# A helical minibinder against Lsr2

The starting design is an 82-residue minibinder with two helices, rich in charged residues. It has no well-defined position on its target, an Lsr2 family protein from Actinomycetota.

Target sequence: MAQKVNIVLVDDIDGSEATETVTFGLDGTTYEIDLNDKNAAALRDVFSGYVGHARKVGAAPRRARRAAAASSGPSAKEIRDWARSNGHDVPDRGRVSAEVREAYDRAH

Starting design: GNEERERRRIRRRAKRERIRRIIPALREIARDLKRELERGGLSPEEREEIKRQLFIVMDFAIRLMMREKKLMEEEEEEEKKQ

In silico complex, binder last:
Amino acid sequence: MAQKVNIVLVDDIDGSEATETVTFGLDGTTYEIDLNDKNAAALRDVFSGYVGHARKVGAAPRRARRAAAASSGPSAKEIRDWARSNGHDVPDRGRVSAEVREAYDRAH
Amino acid sequence: GNEERERRRIRRRAKRERIRRIIPALREIARDLKRELERGGLSPEEREEIKRQLFIVMDFAIRLMMREKKLMEEEEEEEKKQ
Repeated sequence: MAQKVNIVLVDDIDGSEATETVTFGLDGTTYEIDLNDKNAAALRDVFSGYVGHARKVGAAPRRARRAAAASSGPSAKEIRDWARSNGHDVPDRGRVSAEVREAYDRAH
Repeated sequence: GNEERERRRIRRRAKRERIRRIIPALREIARDLKRELERGGLSPEEREEIKRQLFIVMDFAIRLMMREKKLMEEEEEEEKKQ
């Protein structure tokens, strides 16, 4: 009754049947290319040598977390650090109480 | 019928557009690899590895250009049959 359509992934390089889609980025642009096993291995070999000569960018994940949190206000850590500097007895981790948050908001 | 022909045209066009975007990216990678070979300070093993990588990237770019041209010719041939 239902007709099943076989979607065949075709290698972008040679037109053979592809087994995967490889994703790579260059200068902030993401590319996708459909490849068979041989061509995928070859492309990954190129990138492995390339990465070996490059400086790793993800060594400072703290900065990346701040950029990703653009939609939120001050972090709990910022509030706790301020509270401690201002004589509030707060834990090193966990949620900040409503009273402390309100005090922070009044001062900022 | 005509719907099947139109679906083939859409798929072929999408593939050509993908290939067209990938070719300049591969050419840029090839350019960077050529610069690495020119810089010096490479061990013989590093130099041979970069040459192999450059060959792979250039071969991919050439094959993609040939495939894009073939897809273009197929589209033109099908249009003539209308």

Nothing here is measured: the structures are computed, and so is the effect of each sequence change. Every trial modifies the working design, the best so far. Residues belong to the binder unless marked as the target's.

## Along the two binder helices

Trial 1. What does I56T/V57L do in the middle of helix 2?

Prediction: Affinity increases. The binder now settles into a defined position, with T56 and L57 both against target V46, a nonpolar helical residue. Leucine's longer reach may help, but the mutations are not tested separately. Both carry forward.

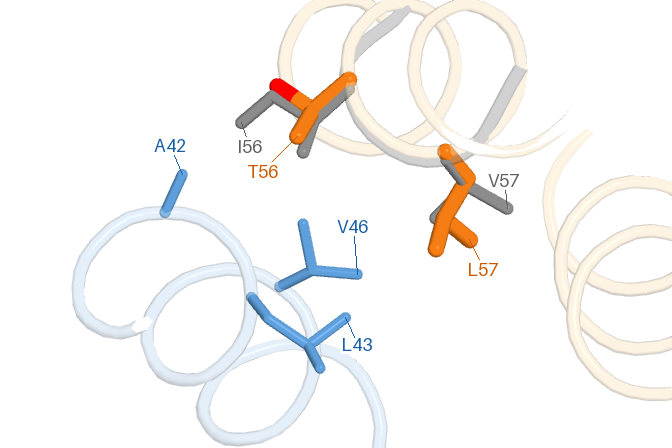
I56T/V57L near target A42, L43 and V46, with the old binder overlaid on the new pose, old side chains gray, new ones orange and target residues blue. Only one of the repeated predictions is pictured each time, with dashes for its possible hydrogen bonds; the text follows the consensus of the predictions, so the two can differ.

Trial 2. How does I19T, in helix 1, fare?

Prediction: It ranks lower. I19 only grazes target D12, yet with threonine the binder's placement becomes uncertain. So faint a contact does not explain the loss. I19 stays.

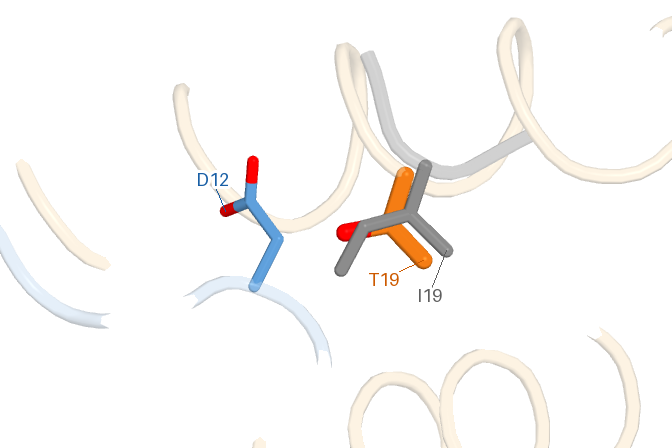
I19T beside target D12.

Trial 3. What follows from R63M/M65F, late in helix 2?

Prediction: The pair is tolerated, with essentially no change. R63 lies against target I13 and forms a salt bridge with target D14. Methionine gives up that charge pairing but touches both loop residues. Position 65 makes no consistent contact either way. Neither mutation is adopted.

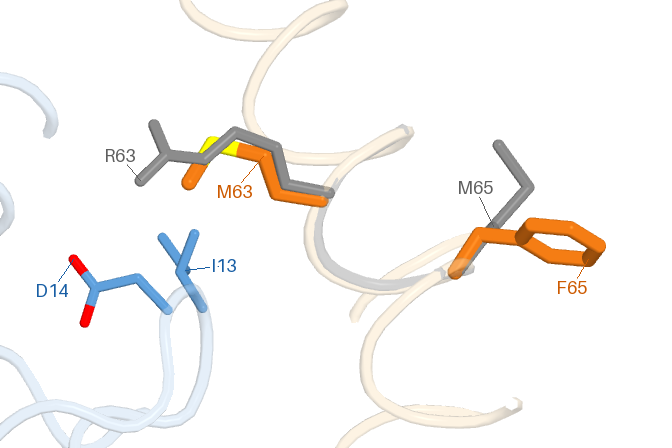
R63M/M65F with target I13 and D14, the old binder overlaid on the new pose.

Trial 4. And if R63M is paired differently, as L33M/R63M?

Prediction: This pair is computed to be favorable. M63 again rests on target I13 and D14. In helix 1, L33 sits against target Y50, whereas M33 just brushes target V46. The previous trial suggests that L33M makes the difference, though the contacts do not show how. Both join the working design.

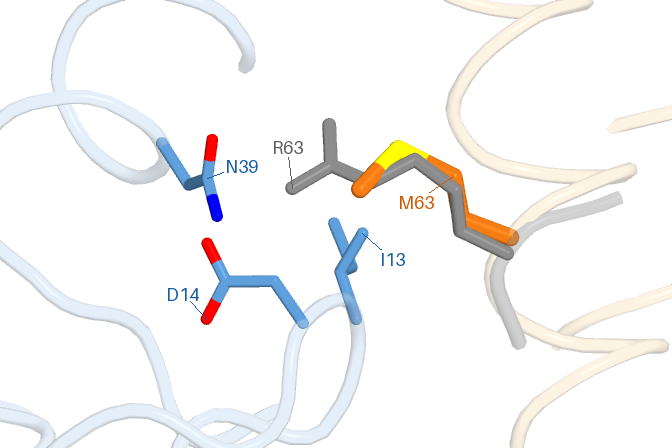
R63M near target I13, D14 and N39.

## Around target Y50 and the acidic patch

Trial 5. What happens with D32R/E36M in helix 1?

Prediction: Affinity rises. Neither old residue holds a lasting contact. R32 forms a salt bridge with target D27 and both hydrogen-bonds to and lies against target Y50, while M36 meets target H53. E28 also no longer sits near the like-charged target D27. Covering the rings and easing repulsion could both help, and the pair is kept.

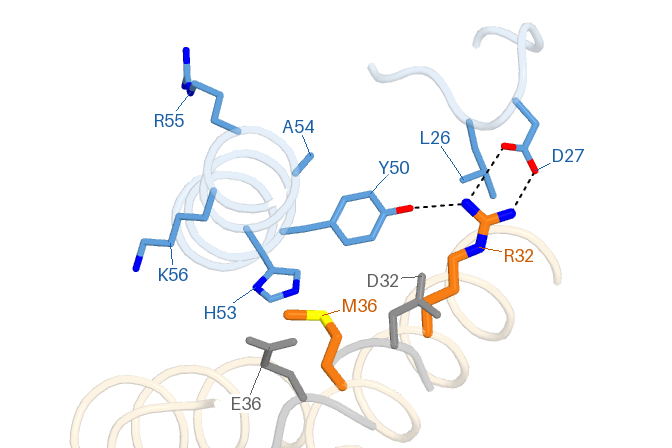
D32R/E36M among target D27, Y50, H53 and A54.

Trial 6. How does helix 1 respond to R18L/I19R/L26I/R32Q?

Prediction: The set is severely damaging, and the binder has no reliable placement. It removes the charges that pair R18 with target D12 and D34, and R32 with target D27. It also alters L26, which rests on target F24, and I19, at the edge of target D12. Lost charge pairing is a plausible cause, but no single mutation can be blamed. The set is discarded.

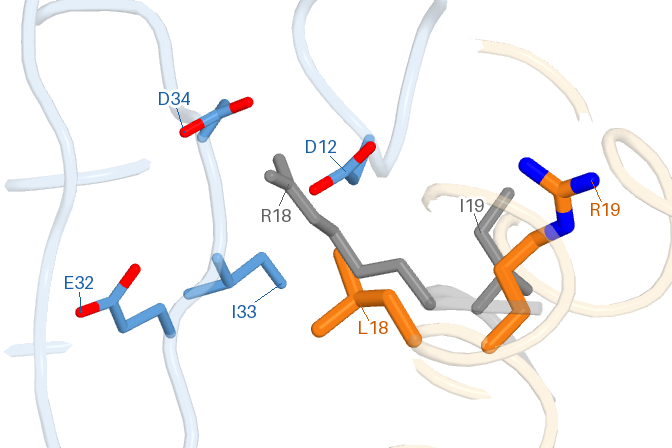
R18L/I19R near target D12, I33 and D34.

Trial 7. What is the effect of K15N/R32K?

Prediction: Affinity decreases sharply, again without a settled pose. K15 hydrogen-bonds to the backbone of target V10 and forms salt bridges with target D12 and D34, which short, neutral asparagine cannot reproduce. K32 keeps arginine's charge, so K15N is the likelier culprit, though it is not isolated. Neither is retained.

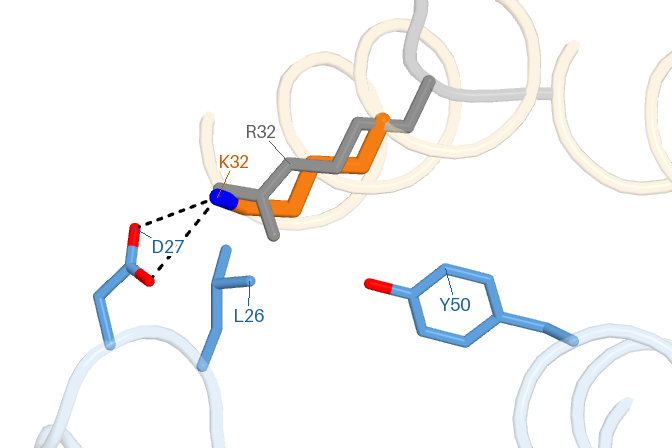
R32K near target L26, D27 and Y50.

Trial 8. Where does R32W/L57A rank?

Prediction: It ranks below the working design. W32 lies on target Y50 and H53 but lacks arginine's salt bridge and hydrogen bond. The smaller A57 still touches target V46. Packing shifts elsewhere: A25, M33 and T56 gain contacts, while L26 leaves target F24 and I29 leaves target L26. That rearrangement may be the cost, and both mutations are dropped.

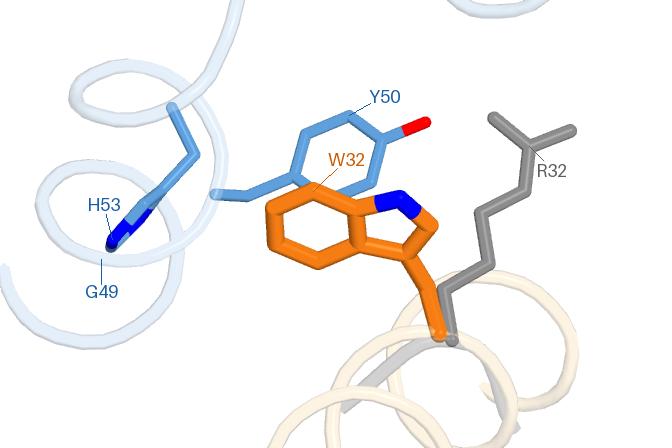
R32W with target G49, Y50 and H53, the old binder overlaid on the new pose.

Trial 9. What comes of F60W/L64Y in helix 2?

Prediction: Binding is greatly diminished, and the binder's position is unresolved. F60 nestles among target I13, N39, A42 and L43, with L64 against target D12 and I13. Both replacements add bulk and a polar group, which this largely nonpolar site may not accommodate. F60 and L64 remain.

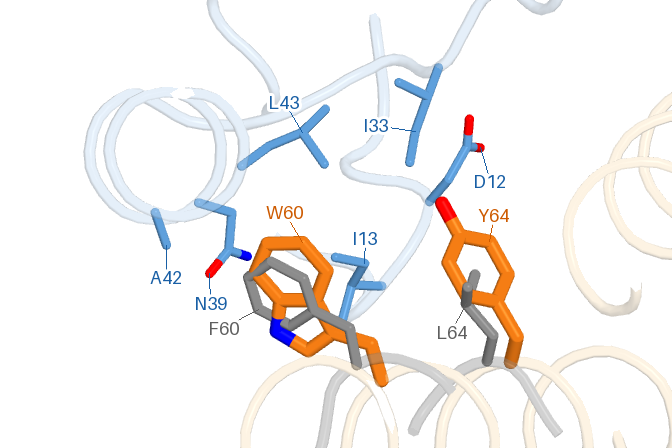
F60W/L64Y near target D12, I13, N39, A42 and L43.

Trial 10. What about K15Y/A25V/E46Y/R67N, spread over both helices?

Prediction: The combination is computed to be highly unfavorable, with no dependable pose. K15 again loses the charge that pairs with target D12 and D34. The other mutations alter A25 against target Y31, E46 at the fringe of target K56, and R67 against target G15. The echo of trial 7 points to K15, without clearing the others. None carries forward.

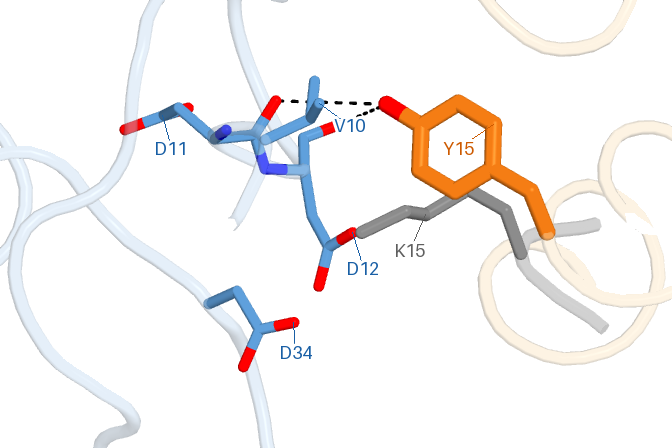
K15Y with target V10, D11, D12 and D34.

## The nonpolar core and its borders

Trial 11. What does L26F do on its own?

Prediction: It boosts binding. Leucine reaches only target F24, whereas phenylalanine also meets target I33 and L43. The ring appears to fill a hydrophobic space between the target's strands and helix. M36 also gains contact with target Y50, and E46 with target H53. F26 enters the working design.

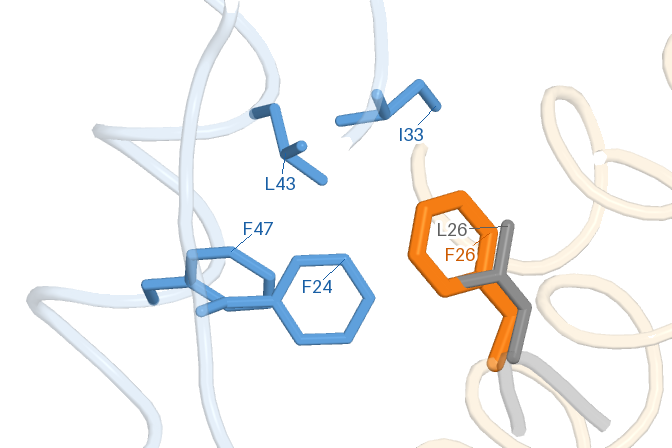
L26F among target F24, I33, L43 and F47.

Trial 12. How does I22E/E49M compare?

Prediction: Affinity falls. I22 rests on target I33. Glutamate keeps that contact but brings a negative charge up against target D12, a likely source of repulsion. Position 49 has no regular partner before or after, and a new contact between I29 and target F47 does not make up the loss. The pair is set aside.

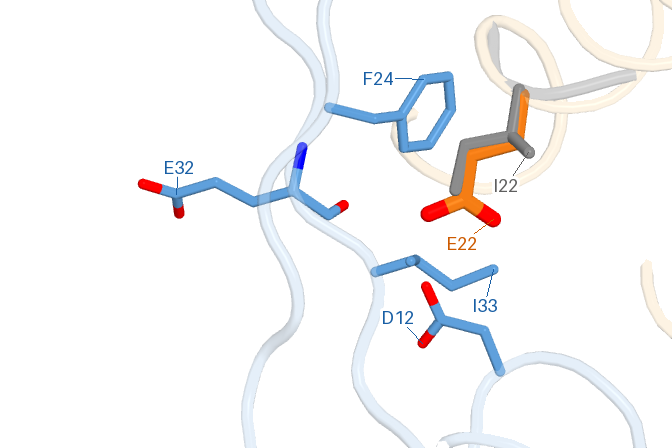
I22E near target D12, F24 and I33.

Trial 13. What results from R18E/I50K?

Prediction: The pair is unfavorable. At position 18, salt bridges with target D12 and D34 become like-charge encounters, probably the main cost. K50 trades isoleucine's packing on target H53 for a hydrogen bond to the backbone of target G49. K15 also loses its bond to target V10, and E46 its contact with target H53. Neither mutation is kept.

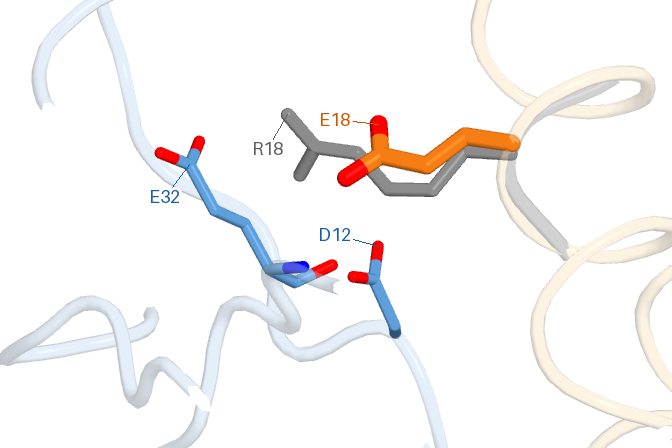
R18E with target D12 and E32, the old binder overlaid on the new pose.

Trial 14. What is the effect of R11L/M65F, one in each helix?

Prediction: Affinity is about the same. Neither position engages the target consistently, before or after, so the added hydrophobic surface presumably has nothing to cover. The working design is unchanged.

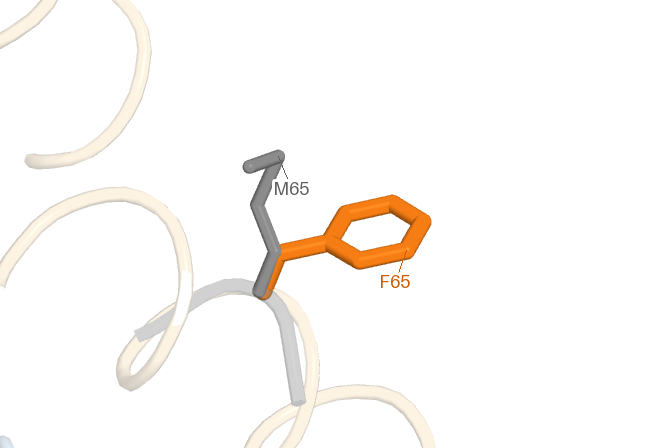
M65F, with no target residue close enough to be drawn.

## The target's helical face and strand edge

Trial 15. How does Q53N/L57H fare in helix 2?

Prediction: It ranks far lower. Q53 hydrogen-bonds to the backbone of target D45, and the shorter asparagine keeps only the contact with target V46. H57 touches target V46 and F47, putting a polar ring on a nonpolar surface. Either change could be costly, and both are rejected.

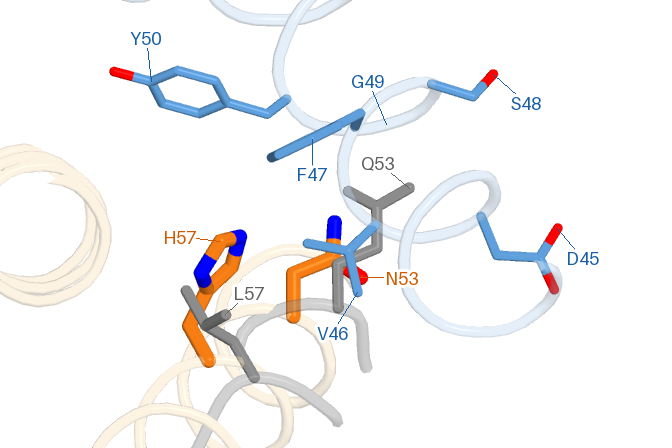
Q53N/L57H near target D45, V46 and F47.

Trial 16. What does E28Q/R32D/R47A/I50L bring?

Prediction: The set is advantageous. L50 touches target G49 as well as H53, and Q53 gains a further hydrogen bond to target D45. Q28 stays against target L26, now uncharged, while position 47 has no stable contact either way. D32, the starting residue, gives up the salt bridge with target D27 but lies against and hydrogen-bonds to target Y50. Arginine is therefore dispensable in this context. All four carry forward, with the credit unassigned.

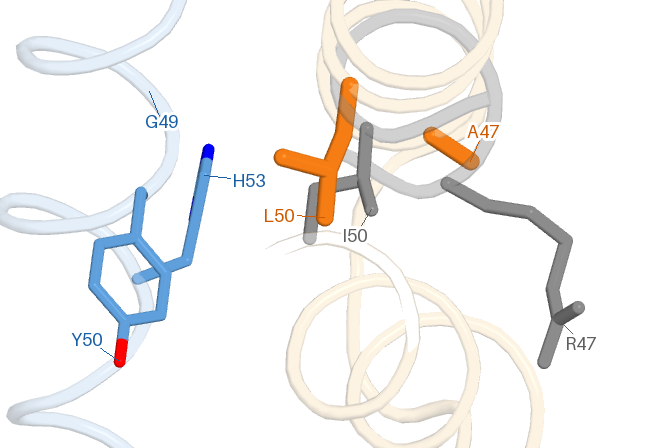
I50L/R47A with target G49, Y50 and H53.

Trial 17. What happens with R21A/A25M, opposite the target's strands?

Prediction: Affinity drops steeply. A21 rests on target Y31, where arginine only skims target T29, T30 and Y31. M25 extends beyond target Y31 to F24 and L26, and R67 gains target I13. However, K15 loses its packing on target D12 and its salt bridge with target D34, and F26 loses target I33. The larger M25 may wedge helix 1 out of place. Both mutations are dropped.

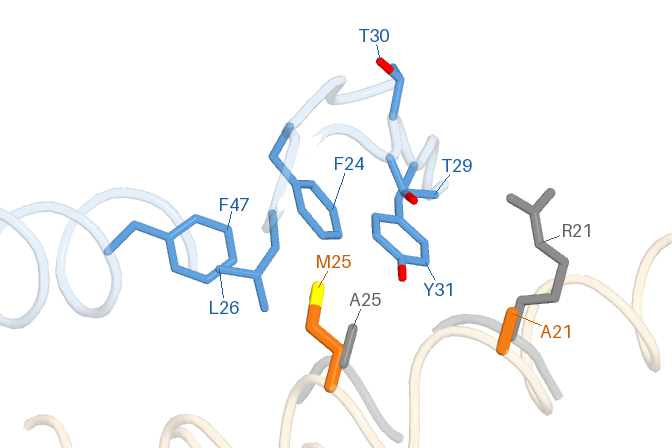
R21A/A25M near target F24, L26, T29, T30 and Y31.

Trial 18. How does F26I/E46Q compare?

Prediction: It diminishes binding. I26 scarcely reaches target F24 and misses target I33 and L43, consistent with the ring's value in trial 11. Q46 loses the salt bridge with target K56 and only grazes target H53. Although I19 gains packing on target D12, L50 leaves target G49 and Q53 loses a hydrogen bond to target D45. F26 and E46 stay.

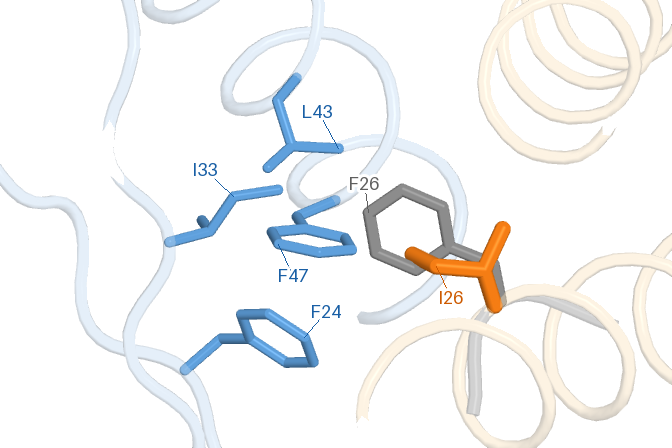
F26I among target F24, I33, L43 and F47.

Trial 19. What follows from R21M/L57M?

Prediction: The pair ranks lower. M21 makes only a glancing contact with target Y31, and M57 still meets target V46. R67 gains target D14, but M33 loses target V46, and L50 loses target G49 and H53. The loss may come from this loosening along the target's helix. Neither mutation is adopted.

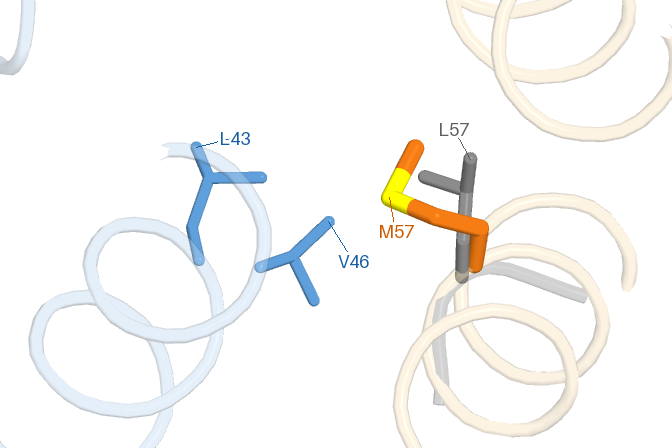
L57M with target L43 and V46, the old binder overlaid on the new pose.

## The whole interface

The best design comes from trial 16. It ranks far above the start, has a confidently predicted interface, and carries L26F/E28Q/L33M/E36M/R47A/I50L/T56 in place of the original residues, with L57 and M63 completing the set; T56, L57 and M63 derive from I56T/V57L/R63M.

Final design: GNEERERRRIRRRAKRERIRRIIPAFRQIARDMKRMLERGGLSPEEAEELKRQLFTLMDFAIMLMMREKKLMEEEEEEEKKQ

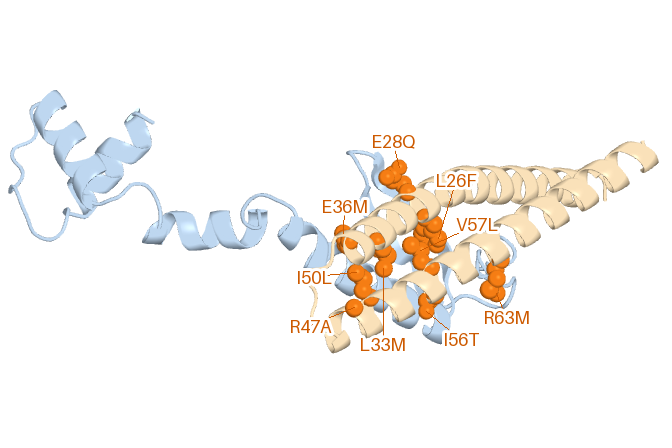
The final complex, with the target pale blue, the binder pale orange and side chains that differ from the start as orange spheres.

The predictions favor positive side chains at binder positions 15 and 18, facing target D12 and D34, beside a nonpolar core. In that core, F26 has the clearest support, spanning target F24, I33 and L43. I22 covers target I33, a small A25 sits on target Y31, and F60, M63 and L64 gather around target I13.

Along the target's helix, the favored design puts T56, L57 and M33 on target V46, and the nonpolar M36 and L50 on target H53. Polar partners border them: D32 hydrogen-bonds to target Y50, Q53 and R52 engage target D45, and E46 pairs with target K56. Positions 11 and 65 appear to matter little.

The predictions disfavor acidic residues near target D12, loss of charge at 15 or 18, threonine at 19, a smaller side chain at 26, extra bulk at 25, 60 or 64, and shortening Q53 or replacing L57. Most of these cautions rest on combined mutations, so they are less certain for any one position.